# Mutating a minibinder against a C-CAP/cofactor C-like protein

The target was a C-CAP/cofactor C-like domain-containing protein from Protostomia.

Target sequence: MKENYKGNKEITVNVNQIKESIYIYKCTDSVVNVKGKTNSIVLDNCNKTALLFESVISSVDVVNCQRVQVQVTGLMPTINIDKTDGCQVYLSEESKSAEIITAKSSEMNILVPSSDGDYTEYAVPEQFKTTFTGKGLTTTVNDLA

Starting binder: QEEEEIARIADRLFAKKFKGKITAREAIREFRRVLEKVAKYFPGAGEELIEKIIRRLFRRILKKYGNIIFVSDDQ

Predicted starting complex, target first:
């Protein structure tokens, strides 16, 4: 369920062939609905924008974005979140196992559908502890609650 | 005119890279690369003008070479 955005621009993209990819650039205060299965989707330099889509074969990339939402109803194998502050990812039953890869990003939450029809929200780690072990480095999540 | 020169240089920069099918990740890199280079060539031109010109050209290139649908809220 997306937030109520007064004045949001709604953009519908119809994918005719699964080999097509979608490149979404510099959308602000927008909702982008992608209909059909596509190879990949990119959100680039978007702000206060929601992406709603059915399935991707490869991945979704979120790069240089702020306050974005990504909602998949079908399959999404991987989502990459890079240089982004504020990203809410709503998974589907089919995408619960998605790989979530993050770099240089903050305020990221993954919302996983539960059996009662609600979502359970999980914050993506942003803080890490690295120590020298005498033979190399070991990195763990610095989960201080 | 400066706008025509911006478009010509951007077109040349894109032509060097887009000679076959491209992926969305490649498209992101090339769009940013061309934007940065053109901005250096025209430091007095506004970023919005440069971006608008390059975006228009890039949309045609993506359709031709990438099977990529370009989406913006100014479309």

None of these binders was made or tested, so every structure and binding effect below is a prediction.

## 1. R25F/F70H

The first step assessed R25F/F70H, whose predicted binding was weaker than that of the starting design. Binder R25 had formed a salt bridge with target D61, and binder F70 had rested against target Y23 and Y25. The variant could not be placed reliably, and neither mutation could be blamed alone. The start remained the working design.

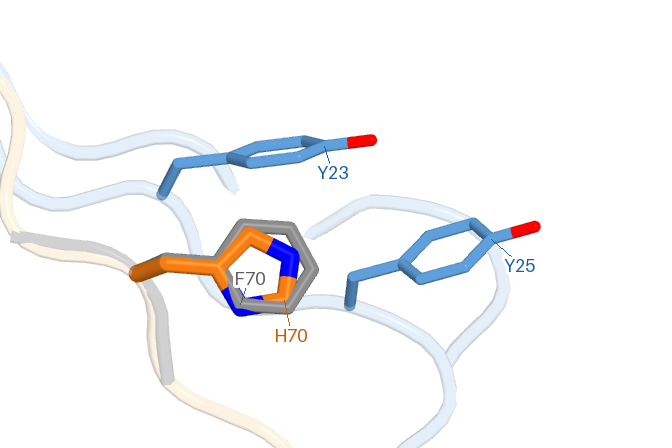
F70H beside target Y23 and Y25, with the old side chain in gray, the new one in orange and target residues in blue. The close-ups each come from a single predicted structure, whose polar contacts are dashed; the discussion ignores those that don't recur across predictions.

## 2. S72I

The S72I variant seemed, in the prediction, to bind less strongly than the working design, and was dropped. The binder's loop serine had only grazed target I11, Y25 and C27. With no trustworthy structure for the variant, the contacts left the loss unexplained.

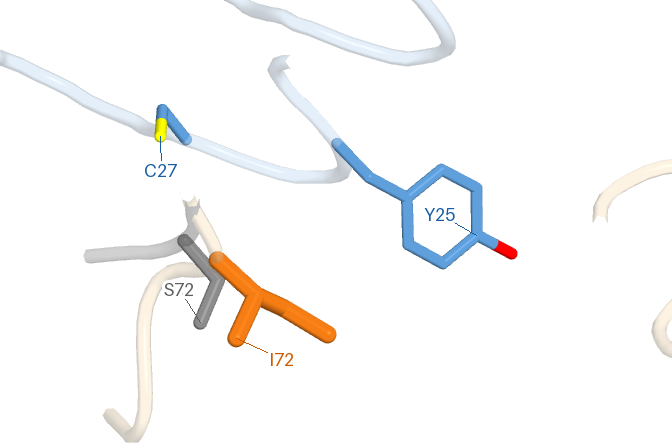
S72I with target Y25 and C27.

## 3. I28L/E51A

Taking on I28L/E51A brought essentially no change in predicted binding, and the pair was not kept. Binder residue 28 stayed against target Y23 while trading target V42 for D44. Alanine 51 hardly reached target Y25 and K26, where the glutamate had rested. Either both mutations were tolerated or their effects cancelled.

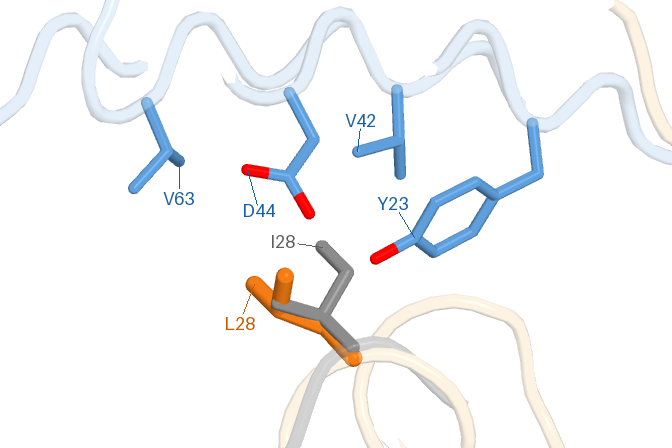
I28L among target Y23, V42, D44 and V63.

## 4. F70K

Carrying F70K, the binder was predicted to be weaker, so F70 stayed. Its ring had lain against target Y23 and Y25, whereas the lysine variant found no dependable placement. Together with step 1, this suggested that these tyrosines prefer a nonpolar ring to a polar or charged neighbor here.

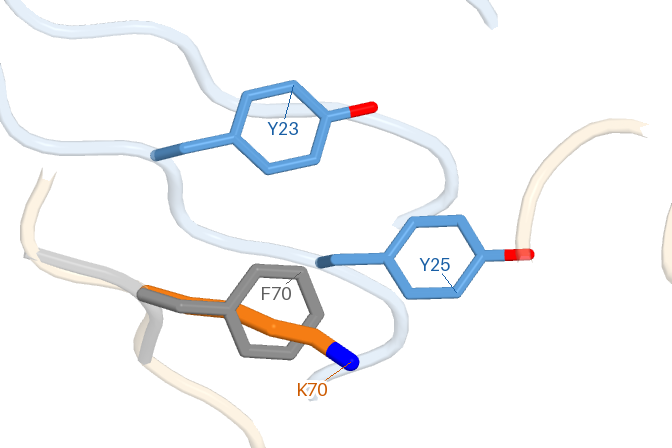
F70K next to target Y23 and Y25.

## 5. A24V

Next came A24V, whose computed binding was stronger, making it the working design. On the binder's second helix, alanine had scarcely reached target S40 and V42, while valine settled against target S21, probably filling spare room.

Elsewhere, binder F31 met target Y23, binder R55 met target Y25, and binder S72 hydrogen-bonded to that residue's backbone. Binder I68 and V71 loosened from target S21 and V13, respectively.

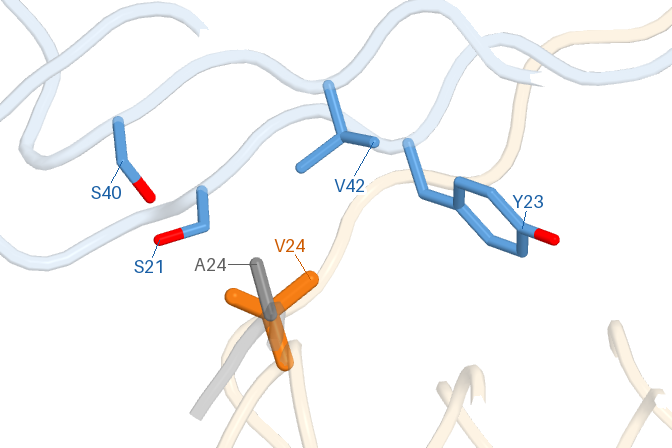
A24V with target S21, Y23, S40 and V42.

## 6. R55I

The R55I variant appeared to bind more strongly in the model and was carried forward. Both side chains leaned on target Y25 from the binder's third helix. Isoleucine may have covered the ring without the cost of partly burying a charge.

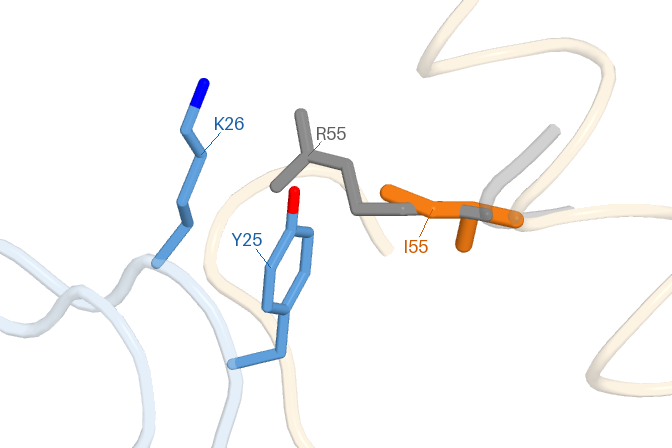
R55I beside target Y25 and K26.

## 7. I28R

Adding I28R improved predicted binding, and it joined the working design. Isoleucine had touched target Y23 and V42. Arginine kept Y23 and reached target D44, while binder V24 also gained contact with Y23. A long chain ending in a positive charge plausibly suited a tyrosine beside an aspartate, although no salt bridge appeared at this step.

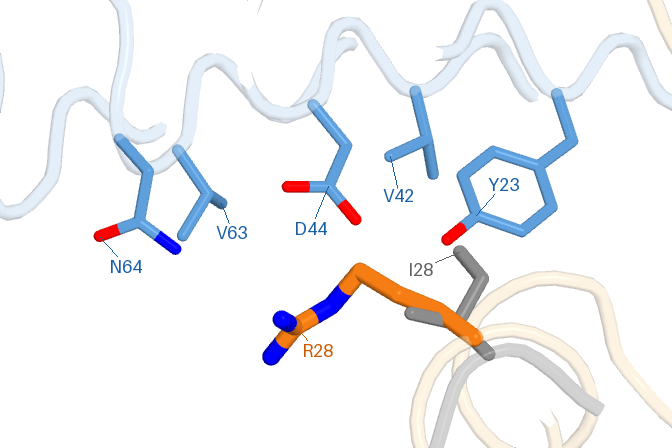
I28R among target Y23, V42, D44, V63 and N64.

## 8. I68D

With I68D, the binder was expected to be far weaker, and the mutation was discarded. Isoleucine had only skimmed target S21 and Y23, and aspartate skimmed S21. Binder E51 and S72 lost interactions with target Y25, and binder D73 lost its hydrogen bond to target S30. Aspartate is a poor strand former, so it may have unsettled the binder strand that pairs with the target.

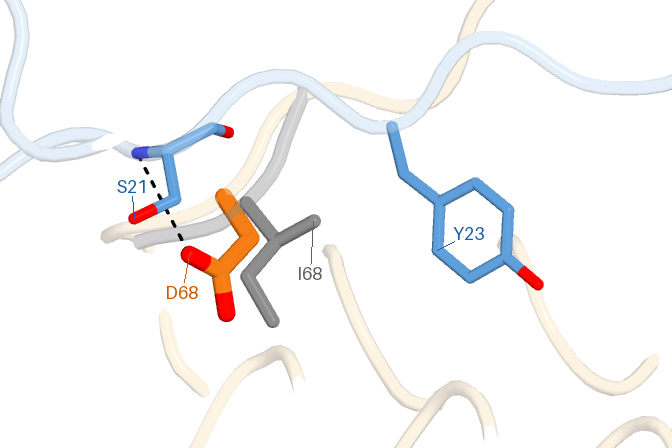
I68D near target S21 and Y23.

## 9. L35Y

For L35Y, modelled binding fell below that of the working design, which kept leucine. Light contact with target Y25 gave way to no consistent target contact. Binder V24, F31 and S72 also lost interactions with target S21, Y23 and Y25, respectively, perhaps because the bulky ring displaced its neighbors.

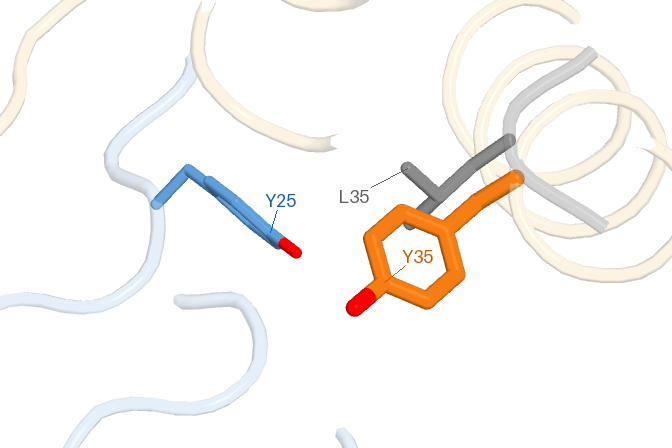
L35Y alongside target Y25.

## 10. R28E

The R28E variant looked weaker in the prediction and was set aside. Glutamate still lay against target Y23 but brought a negative charge close to target D44, making repulsion a likely cause. Contacts shifted elsewhere too, with binder F31 leaving target Y23.

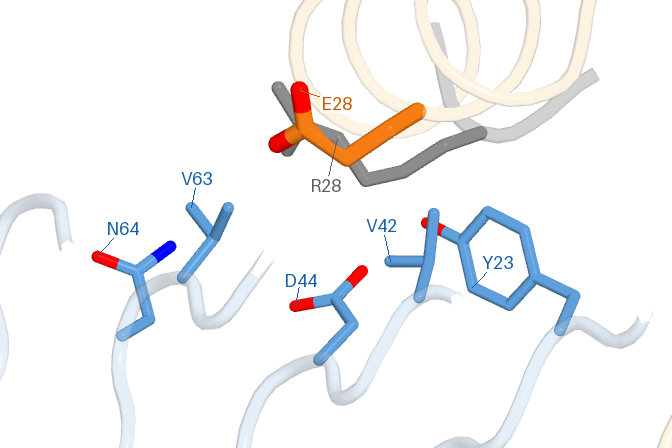
R28E with target Y23, V42, D44, V63 and N64.

## 11. R28Q

Introducing R28Q led to a predicted loss of binding, so arginine remained. Glutamine touched target Y23 and V42 instead of Y23 and D44. Since a neutral residue also fell short, arginine's reach and positive charge probably offered more than an absence of repulsion.

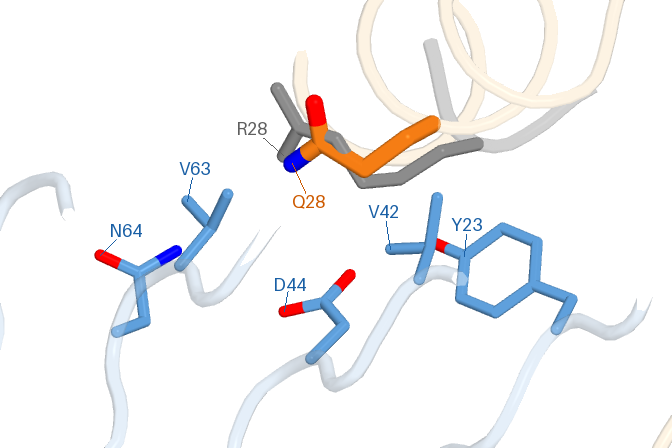
R28Q among target Y23, V42, D44, V63 and N64.

## 12. V71E

Bearing V71E, the binder was computed to be far weaker, and valine was retained. It had nestled against target I11 and I24 while its backbone hydrogen-bonded to those of target Y23 and Y25. The variant had no reliable bound structure, presumably because a charge is costly to bury against those isoleucines.

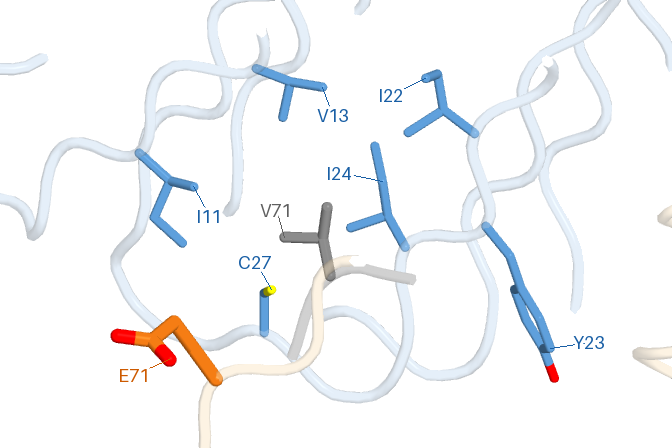
V71E laid onto the earlier design's pose, with target I11, V13, I22, Y23, I24 and C27.

## 13. F58L

This step assessed F58L, whose predicted binding was on par with the working design's. Phenylalanine had sat against target Y23, which leucine only brushed, suggesting that this ring contact contributed little. The binder kept F58.

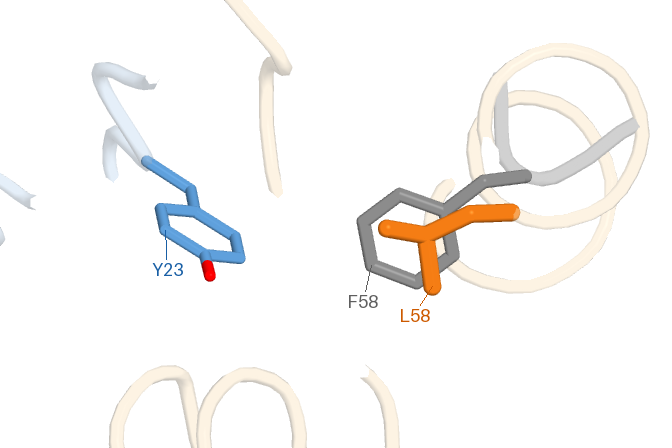
F58L beside target Y23.

## 14. I55M/I69V

The I55M/I69V variant seemed to bind less strongly in the model and was not adopted. Methionine preserved the contact with target Y25. Valine kept the backbone pairing with target S21 and Y23 and still touched target I22, but no longer reached target V13. That lost nonpolar contact may have mattered, though neither mutation was tried alone and binder S72 and D73 also lost hydrogen bonds.

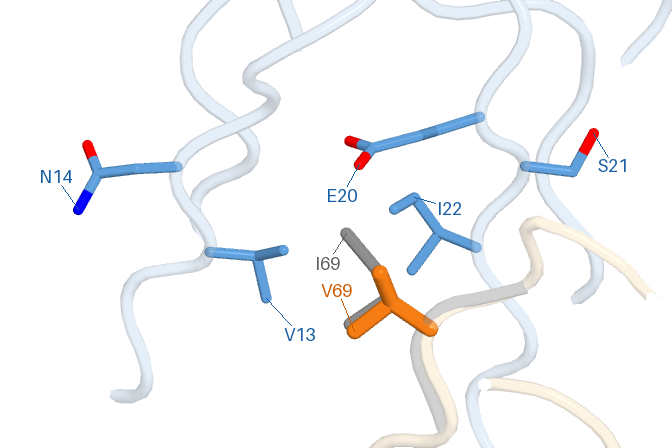
I69V with target V13, N14, E20, S21 and I22.

## 15. V24M/D73Q

Taking on V24M/D73Q reduced computed binding, and the pair was dropped. Methionine touched target S21, Y23 and V42, as valine had. Binder residue 73 exchanged a hydrogen bond to target S30 for one from its backbone to target K9. Binder R25 lost its salt bridge to target D61, and binder R28 left target D44. Either mutation could have been responsible.

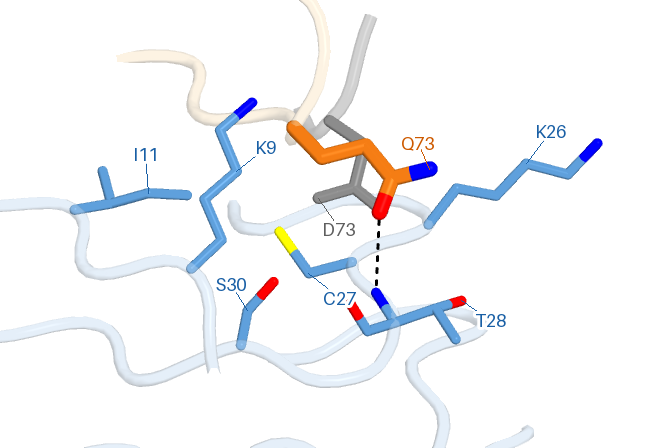
D73Q among target K9, I11, K26, C27, T28 and S30.

## 16. F31Y/N67F

Carrying F31Y/N67F, the binder was predicted to be weaker, leaving the working design unchanged. Residue 31 gained a hydrogen bond to target Y25 but lost target Y23. Residue 67 kept its backbone bond to target S21 but lost target E20. Binder F70 also left target Y23, and a new salt bridge from binder R28 to target D44 apparently did not compensate.

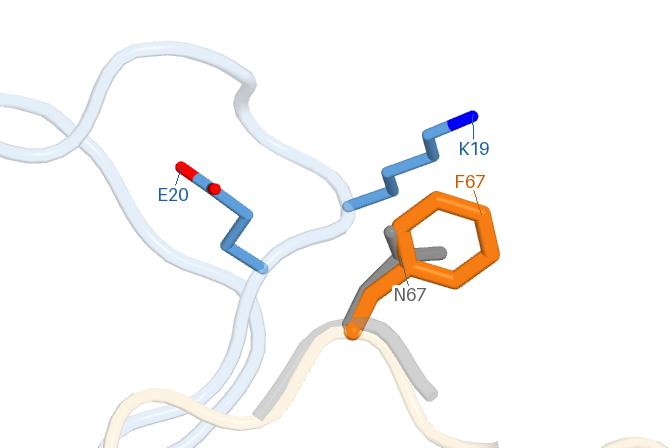
N67F near target K19 and E20.

## 17. L35Q

For L35Q, modelled binding roughly matched the working design's, so leucine stayed. Glutamine turned a faint contact with target Y25 into a hydrogen bond, and binder R28 formed a salt bridge with target D44. These gains may have been offset by the cost of shedding water and the lost bond between binder D73 and target S30.

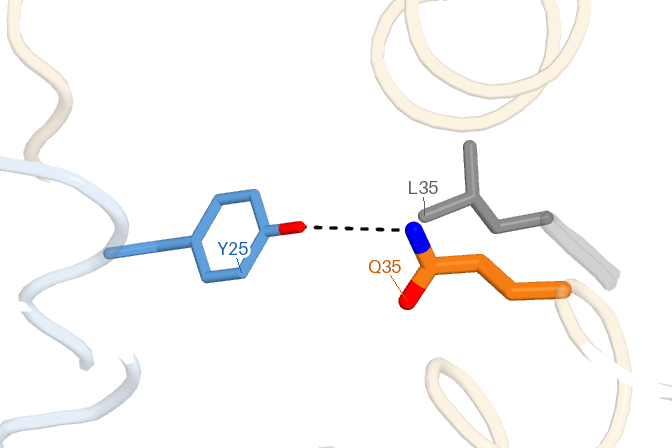
L35Q next to target Y25.

## 18. R32H/S72I

The R32H/S72I variant appeared to bind more strongly in the prediction and became the working design. Binder residue 32 switched its hydrogen bond from target Y25 to D44. Residue 72 gave up a hydrogen bond to the backbone of target Y25 and lay against that residue instead, while binder F31 lost target Y23.

S72I alone had fared worse in step 2, so its effect may depend on H32 or on the mutations kept in between. R32H was never tried alone, so the credit belonged to the pair.

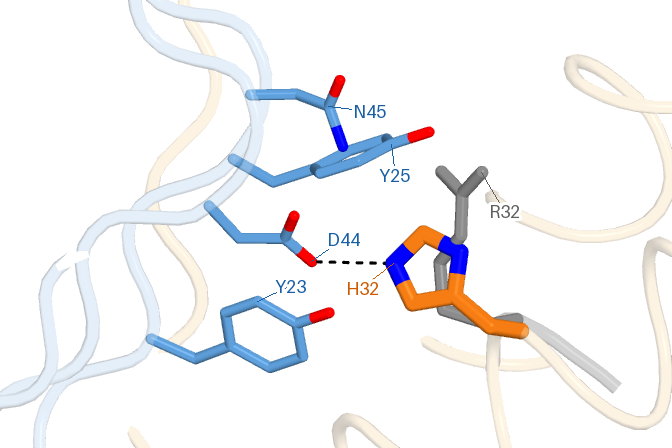
R32H with target Y23, Y25, D44 and N45.

## The final design

The best design combined A24V/I28R/R32H/R55I/S72I and was predicted to bind far better than the start, with a confidently modelled interface.

Final binder: QEEEEIARIADRLFAKKFKGKITVREARREFHRVLEKVAKYFPGAGEELIEKIIIRLFRRILKKYGNIIFVIDDQ

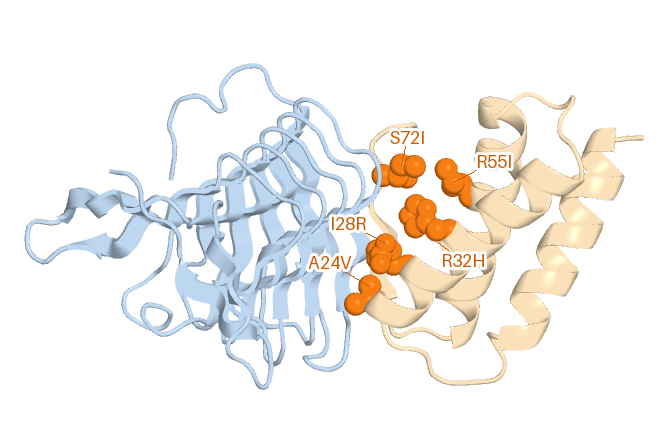
The whole final complex, with the target in pale blue, the binder in pale orange and side chains that differ from the start as orange spheres.

## What this target wants from a binder

The predictions favored a binder strand that pairs, backbone to backbone, with target S21, Y23 and Y25 through binder N67, I69 and V71. Nonpolar side chains suited this strand: binder I69 against target V13 and I22, aromatic F70 against target Y23 and Y25, and V71 against target I11 and I24.

They also favored covering those target tyrosines, with binder V24 at Y23 and binder F31 and I55 at Y25. Arginine was the preferred residue tried at binder position 28, spanning target Y23 and D44, and binder H32 and I72 were favored together. Complementary charges completed the final interface, with binder R25, E51 and D73 pairing with target D61, K26 and K9, respectively.

Above all, the predictions argued against acidic residues at binder positions 68 and 71. They also disfavored lysine at 70, glutamate or glutamine in place of R28, and a bulky tyrosine at 35.